# Designing a nanobody against a 2Fe-2S ferredoxin-type domain

The target is a 2Fe-2S ferredoxin-type domain-containing protein from Parachlamydiaceae, or possibly one domain of it.

Target sequence: MPSLISLRNKKIYHIKQGLELLKAYQLNCSLPFRFGCTKGLCAVCAIKVVKGMENLSKKTQEETATLTTKRLDANYRLACQCAIFGEVVID

Starting nanobody: QVQLVESGGGLVQAGGSLRLSCAVSGRSISDYYYGWFRQAPGKEREFVAGIIWSIGVTYVADSAKGRFTISRDNAKNSVYLQMDSLKPEDTALYYCAAADFRETHDLDSADEFDYWGQGTQVTVSS

In silico complex, binder last:
């Protein structure tokens, strides 16, 4: 079972493989995310990935454009555009 | 399913360095989250640092950040705590502990850890 490790929150969250992080948050609101538009058009849900980027679904076109516009480097993802498939560490 | 034996404690002057070792034996060593805790007389056990064996990710408590480093050695089945810039307030009995990573939800809560060593004393003189 995939794990999301939040170094900032000092927590480990076990999430069903392949689950979208937005849906995981809707099922468990203690997850360390904030959501705004949910369409990849804002950066409210931005997370910094320390390790395990390859265990998240590929960046969407909307996500890539928004990250570029907001000048967030390659270590960032928009949680509303992610599904999880393995171990991921965020800070 | 694991057994933990600490070593490397001793007496050291303030500003000095010391390296603690935790020899791990048993089954499924790579499935565990390992932590160092310490307990000074009259105080509760305090989290110092932790490491997720399988992915090598570490977390260090604020009181030790910048001074202590946790690591592991796959070949020797050992977890290490490198302590630099030691202070008299670091004086304590240091414990190695292990928690099943699949059942762990908190990185720094002693209640998560099922397996504990006997401890090794660190004494820092001024």
């Amino acid at each position: 079972m995939p794990s999301l490790i939040s170094l900032r929150n000092k927590k480990i969250y076990h999430i069903k493989q392949g689950l979208e992080l937005l849906k995981a948050y809707q099922l468990n609101c203690s997850l360390p995310f904030r959501f705004g538009c949910t369409k990849g058009l804002c950066a409210v849900c931005a997370i910094k990935v320390v390790k395990g980027m390859e265990n998240l679904s590929k960046k969407t076109q909307e996500e890539t454009a928004t990250l570029t516009t907001k000048r967030l480097d390659a270590n960032y993802r928009l949680a509303c555009q992610c599904a999880i498939f393995g171990e991921v560490v965020i800070d | 399913q694991v057994q933990l034996v600490e070593s490397g404690g001793g007496l050291v002057q303030a500003g000095g360095s010391l390296r603690l070792s935790c020899a791990v034996s048993g089954r499924s060593i790579s499935d565990y989250y390992y932590g160092w805790f310490r307990q000074a007389p009259g105080k509760e056990r305090e989290f110092v640092a932790g490491i997720i064996w399988s992915i090598g990710v570490t977390y260090v408590a604020d009181s030790a950040k910048g001074r202590f480093t946790i690591s592991r050695d796959n070949a020797k089945n050992s977890v290490y705590l490198q302590m630099d810039s030691l202070k008299p307030e670091d004086t304590a009995l240091y414990y190695c502990a292990a928690a099943d990573f699949r059942e762990t939800h908190d990185l720094d809560s002693a209640d998560e850890f099922d397996y504990w060593g006997q401890g090794t004393q660190v004494t820092v003189s001024s």

The site consists mostly of strands, which supply target S3, I5, S6, K10, K11, I12, H14, K51 and V89, while loops add target L7 and E87. The binder meets it with CDR2 and CDR3. Numbering runs sequentially along each chain, without an antibody scheme.

Every structure and binding outcome here is computed, and none is measured. Each mutant is made from and compared with the current lead, initially the starting nanobody. Mutations are always in the binder.

## CDR3 and CDR2 around target I5 and I12

Q: What does F101G do?

A: It is computed to be unfavorable. Binder F101 in CDR3 rests against target S3, I5 and I12, whereas glycine makes no lasting contact. Binder R102 and T104 also lose their backbone hydrogen bonds to target H14, and binder V57 shifts from target V89 to L7. New contacts from binder Y33 to target I12 and binder F47 to target K10 apparently cannot replace the ring.

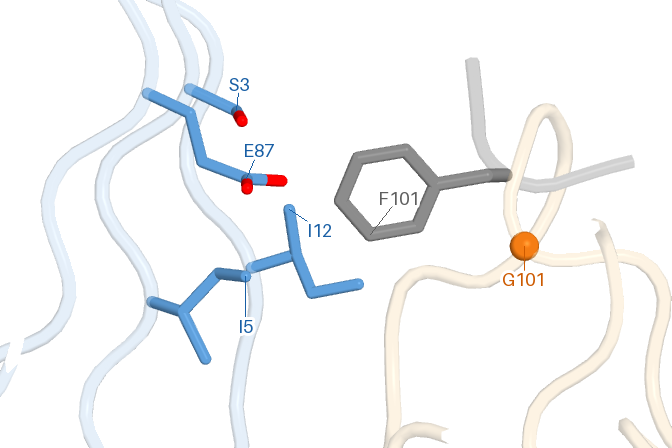
F101G is shown with the old side chain in gray, the new residue in orange, and target S3, I5, I12 and E87 in blue. The close-ups each come from a single predicted structure, whose polar contacts are dashed; the discussion ignores those that don't recur across predictions.

Q: How does I52S+T58D+F101I+D108G fare?

A: This mutant is computed to be strongly unfavorable. It alters two nonpolar contacts with target I5, adds a charge near target L7, and removes binder D108's salt bridge to target K10. No reliable complex emerges, and the four effects cannot be separated.

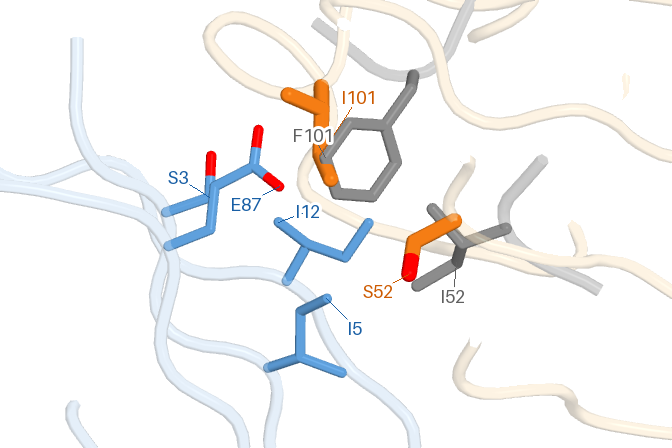
F101I and I52S appear with target S3, I5, I12 and E87.

Q: What comes of E103H+T104G+D106Y+L107I?

A: The combination is computed to be very unfavorable. In the current lead, this CDR3 stretch runs along target K10 to H14, forming backbone hydrogen bonds and a salt bridge from binder D106 to target K11. The mutations may upset that pairing, though the mutant's placement is too uncertain to tell.

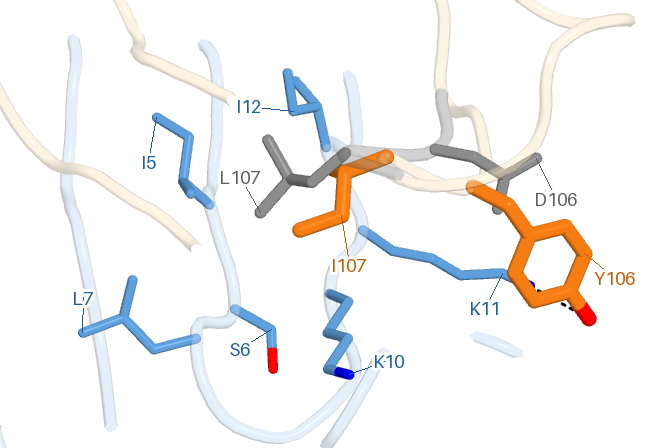
L107I and D106Y are drawn near target I5, K10, K11 and I12.

Q: What about F101G+R102L+T104S+L107F?

A: It is computed to be unfavorable by a wide margin. Binder F101, T104 and L107 all lie against target I12 in the current lead, so changing them together plausibly disrupts the cover over that nonpolar side chain. The new contacts cannot be read reliably.

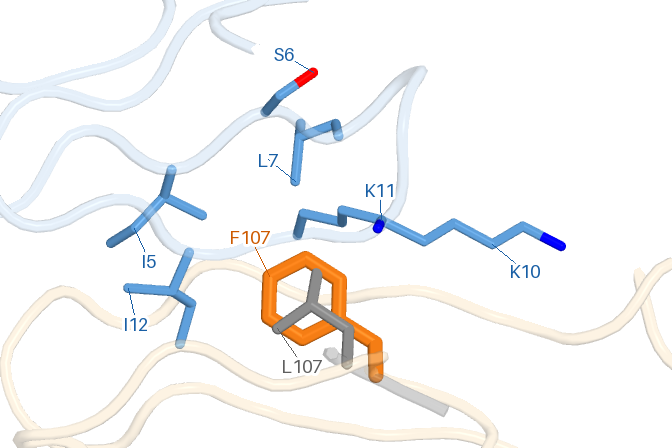
L107F is shown among target I5, L7, K10 and I12.

Q: How does I52M+F101E+H105I+L107D compare?

A: The computed effect is strongly unfavorable, with no trustworthy pose. Acids replace binder F101 and L107, which both contact target I12. Burying charge there should be costly, but changes to binder I52, against target I5, and binder H105, backbone-paired with target I12, may contribute.

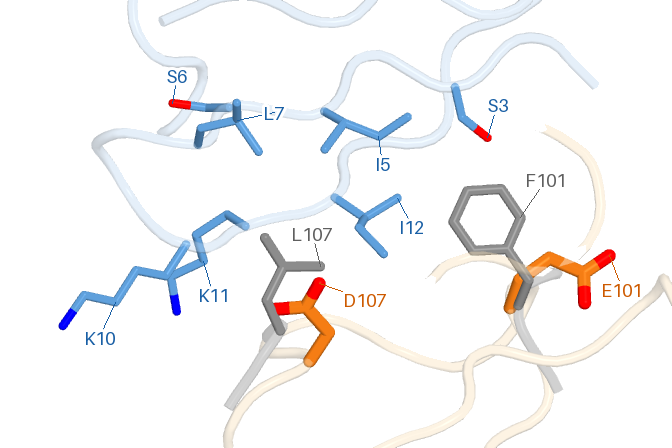
L107D and F101E are overlaid on the current lead's pose, with target S3, I5, K10 and I12.

Q: What happens with I55L+F101E+L107N+D108N?

A: These mutations are computed to be highly unfavorable. Polar groups replace two nonpolar partners of target I12, and the charge facing target K10 disappears. Leucine could in principle keep binder I55's backbone hydrogen bond to target K51, but the complex is too poorly defined to check.

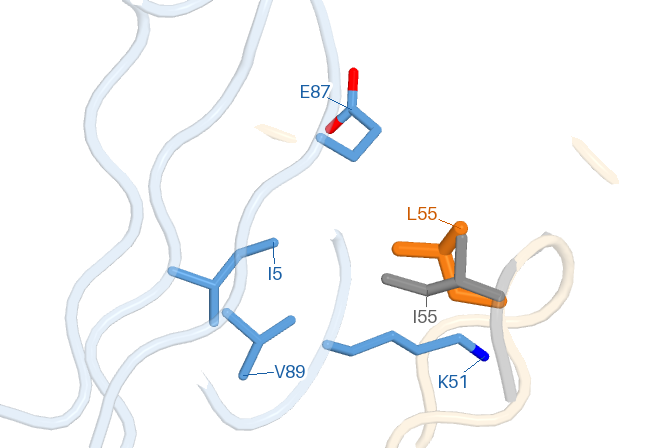
I55L is overlaid on the current lead's pose, with target I5, K51, E87 and V89.

Q: What does F101Y do?

A: The mutation is computed to be unfavorable. Tyrosine keeps the contacts with target I5 and I12, loses target S3, and reaches target E87, forming a hydrogen bond. That bond may not repay the cost of taking the hydroxyl out of water.

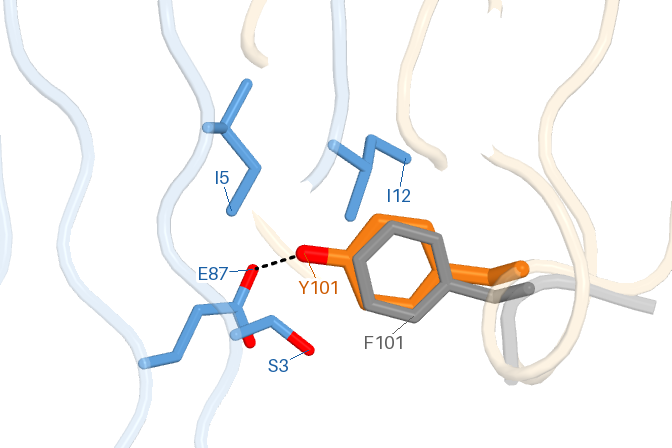
F101Y appears beside target S3, I5, I12 and E87.

## CDR2 and its CDR3 neighbors

Q: How does I52V+I55Y+T104A+D108L fare?

A: It is computed to be much less favorable than the current lead. The side chains facing target I5 and I12 shrink, a ring arrives at the position near target K51, and target K10 loses its acidic partner. Without a dependable pose, any of these could be responsible.

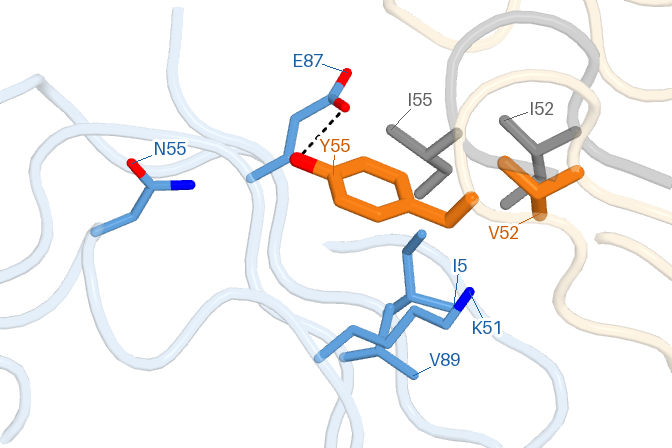
I55Y and I52V are drawn with target I5, K51, N55, E87 and V89.

Q: What about I55V+Y59S+T104H+D106W?

A: This set is computed to be strongly unfavorable. Binder Y59 lies along target K10 and hydrogen-bonds to it, which serine is probably too short to do. Tryptophan adds bulk where binder D106 pairs with target K11. The mutant's own contacts remain unresolved.

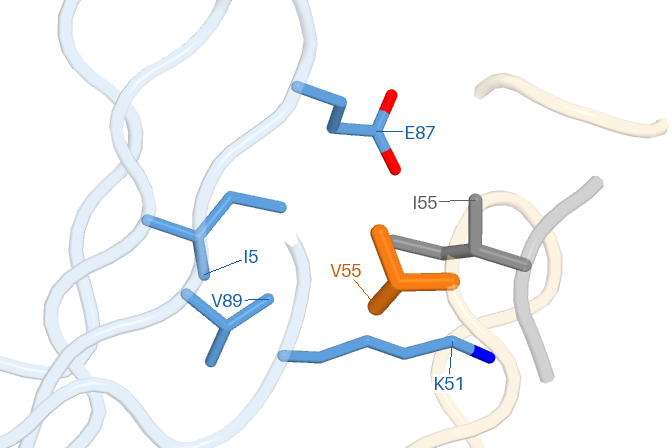
I55V is shown near target I5, K51, E87 and V89.

Q: What comes of V57N+Y59G+T104G+D108Y?

A: The result is computed to be very unfavorable, and the binder cannot be placed with confidence. Binder V57, which touches target K51 and V89, turns polar. The glycines remove side chains from target K10 and I12, and tyrosine cannot form the salt bridge to target K10, so several losses may add up.

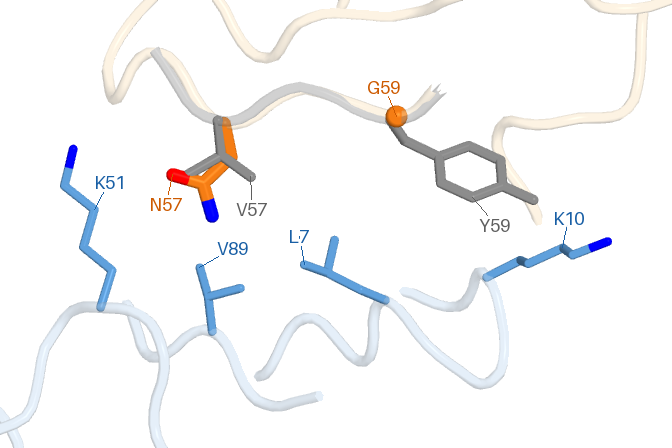
V57N and Y59G are overlaid on the current lead's pose, with target L7, K10, K51 and V89.

## Along the target strand from K10 to H14

Q: What does L107I do alone?

A: It is computed to be strongly unfavorable. Binder L107 nestles against target K10 and I12 while pairing its backbone with that of target K10. Isoleucine is equally large but branches nearer the backbone, and it yields no reliable complex. This suggests that shape matters here beyond hydrophobicity.

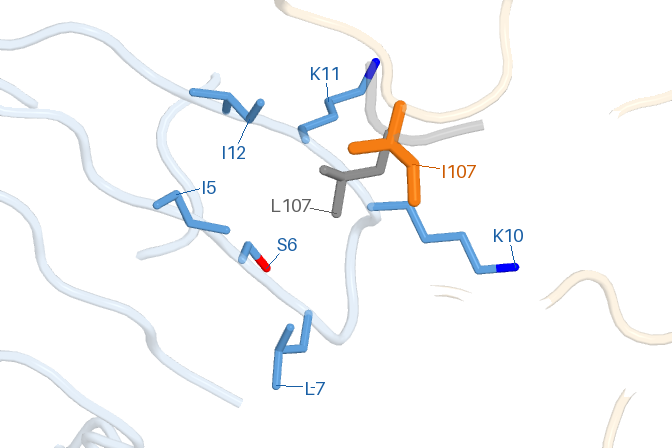
L107I appears among target I5, L7, K10 and I12.

Q: And L107W?

A: Tryptophan is also computed to be highly unfavorable, leaving the pose uncertain. Its rigid rings may not fit where leucine meets target K10 and I12, again suggesting a need for a particular shape.

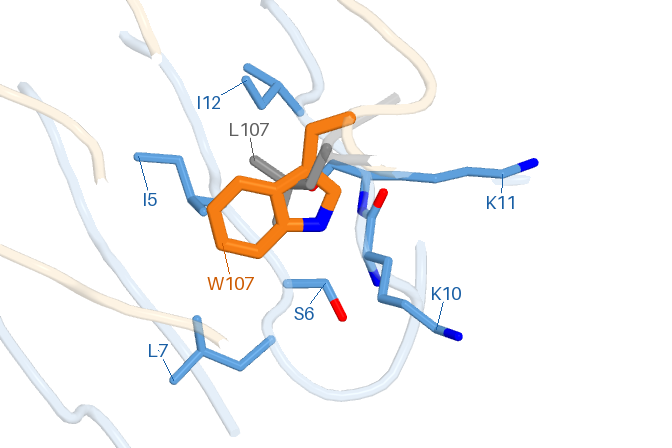
L107W is drawn with target I5, L7, K10 and I12.

Q: How does I52K+V57A+T104A+D106F compare?

A: It is computed to be far less favorable. A charge replaces the isoleucine against target I5, alanines offer less surface to target V89 and I12, and target K11 loses its salt-bridge partner. No clear arrangement emerges to show which matters most.

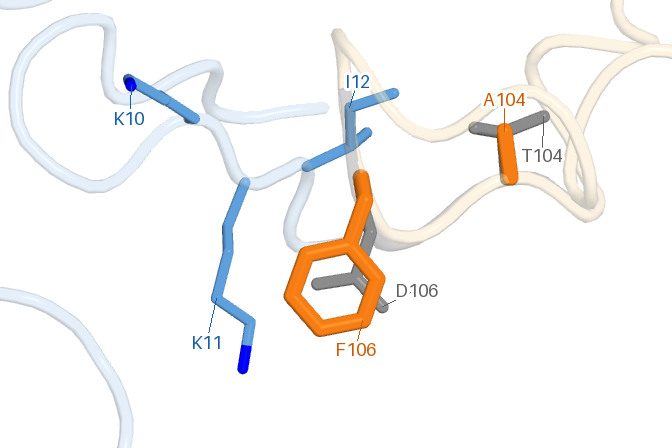
T104A and D106F are shown with target K10, K11 and I12.

Q: What happens with I52F+V57I+F101Y+T104V?

A: The computed outcome is very unfavorable, with no convincing placement. Larger side chains may crowd the existing contacts with target I5 and V89. F101Y alone costs less, so the other mutations probably add to the loss.

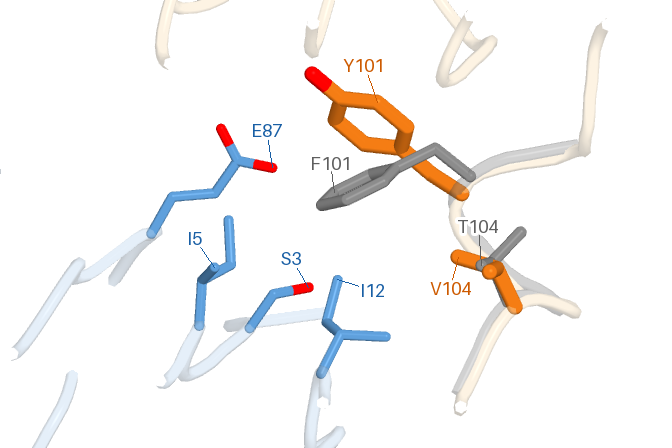
F101Y and T104V appear with target S3, I5, I12 and E87.

Q: What does R102G do?

A: This mutation is computed to be strongly unfavorable. Binder R102 makes a backbone hydrogen bond to target H14, so losing the side chain does not obviously explain why the complex becomes ill-defined. Glycine may make CDR3 too flexible.

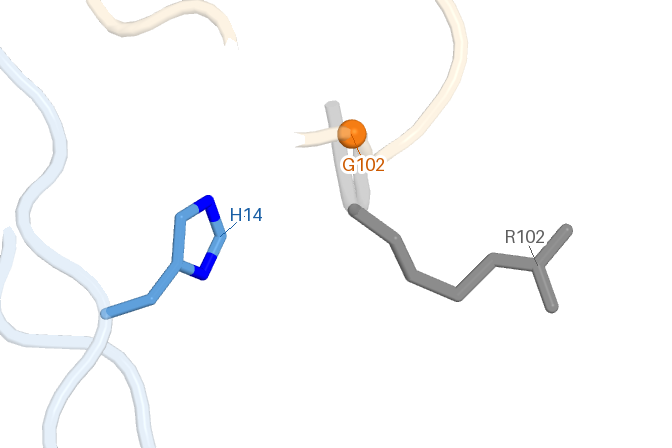
R102G is shown beside target H14.

Q: What about I52F+V57I+R102G+L107I?

A: Together they are computed to be highly unfavorable, and the pose is unreliable. R102G and L107I, at positions bonded to target H14 and K10, are each very costly alone. The mutant therefore says little about its CDR2 mutations facing target I5 and V89.

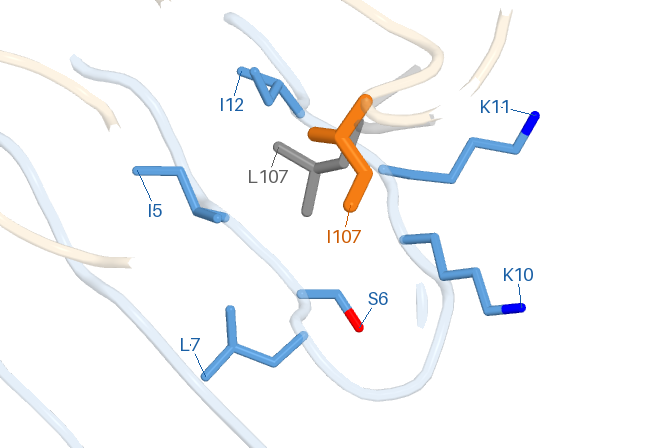
L107I is overlaid on the current lead's pose, with target I5, L7, K10 and I12.

Q: How does D108N fare?

A: It is computed to be unfavorable by a large margin. Asparagine has roughly aspartate's shape but lacks the charge behind the salt bridge to target K10. No dependable pose remains, suggesting that this charge helps position CDR3.

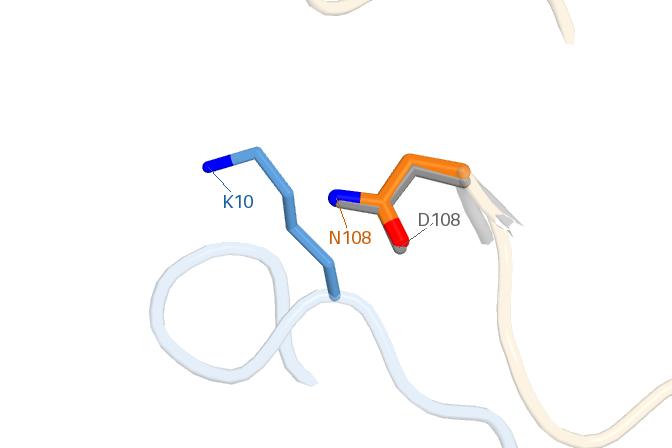
D108N is drawn beside target K10.

## The CDR2 tip and the middle of CDR3

Q: What does G56D do?

A: It is computed to be favorable, and this mutant replaces the starting nanobody as the current lead. Binder G56 has no lasting target contact, while aspartate just grazes target K51. Attraction between opposite charges may help, although no salt bridge is seen.

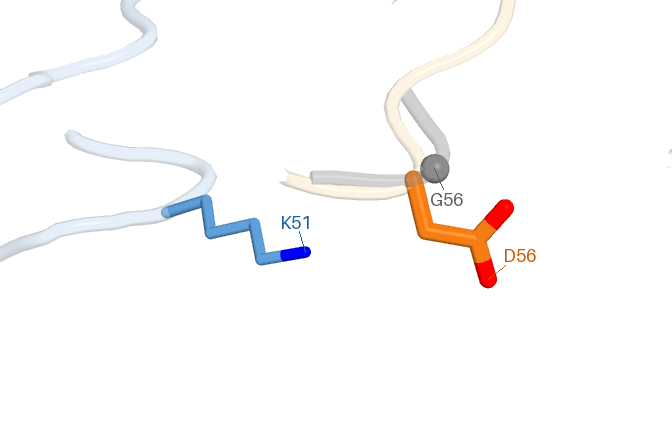
G56D is shown beside target K51.

Q: What comes of S54K+R102S+T104L+D106S?

A: Added to G56D, the set is computed to be favorable and gives the new lead. Binder L104 keeps threonine's contact with target I12 and the backbone hydrogen bond to target H14, and its larger nonpolar surface may suit the isoleucine. Binder S102 only brushes target H14, losing the hydrogen bond. Binder S106 trades the salt bridge to target K11 for glancing contacts with target K10, K11 and I12. Binder position 54 has no steady contact before or after. These contacts do not clearly explain the gain, and no single mutation can be credited.

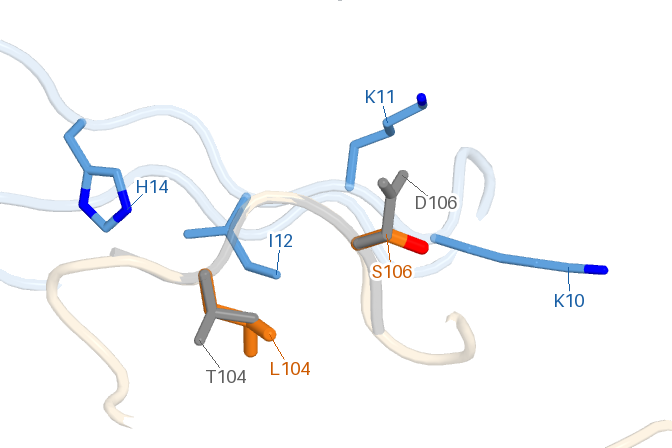
T104L and D106S appear with target K10, K11, I12 and H14.

## The interface as a whole

The best design overall carries S54K+G56D+R102S+T104L+D106S. It is computed to be far more favorable than the start, with moderate confidence in its predicted interface.

Final sequence: QVQLVESGGGLVQAGGSLRLSCAVSGRSISDYYYGWFRQAPGKEREFVAGIIWKIDVTYVADSAKGRFTISRDNAKNSVYLQMDSLKPEDTALYYCAAADFSELHSLDSADEFDYWGQGTQVTVSS

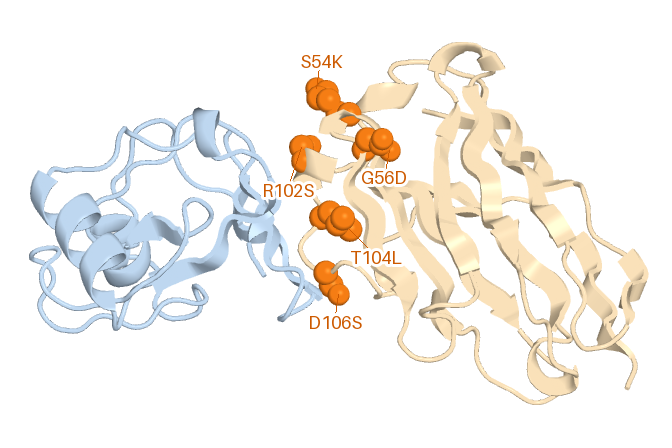
The whole final complex shows the target in pale blue and the binder in pale orange, with side chains that differ from the start as orange spheres.

The predictions favor a binder that covers target I5 and I12 with well-fitted nonpolar side chains: phenylalanine at binder 101 and leucine at 107, supported by binder I52 and L104. The CDR3 backbone at 104, 105 and 107 hydrogen-bonds to target H14, I12 and K10, respectively. In CDR2, binder I55 meets target K51 and E87, binder V57 meets target K51 and V89, and binder Y59 lies against target K10, though none of these three is tested alone.

They also favor aspartate at binder 56, near target K51, and at binder 108, although the latter's salt bridge is not among the final design's main contacts. Serine is accepted at binder 102 and 106, at least alongside the other final mutations. The predictions argue against glycine at binder 101 or 102, tyrosine at 101, isoleucine or tryptophan at 107, neutralizing 108, and replacing several of the central nonpolar residues at once.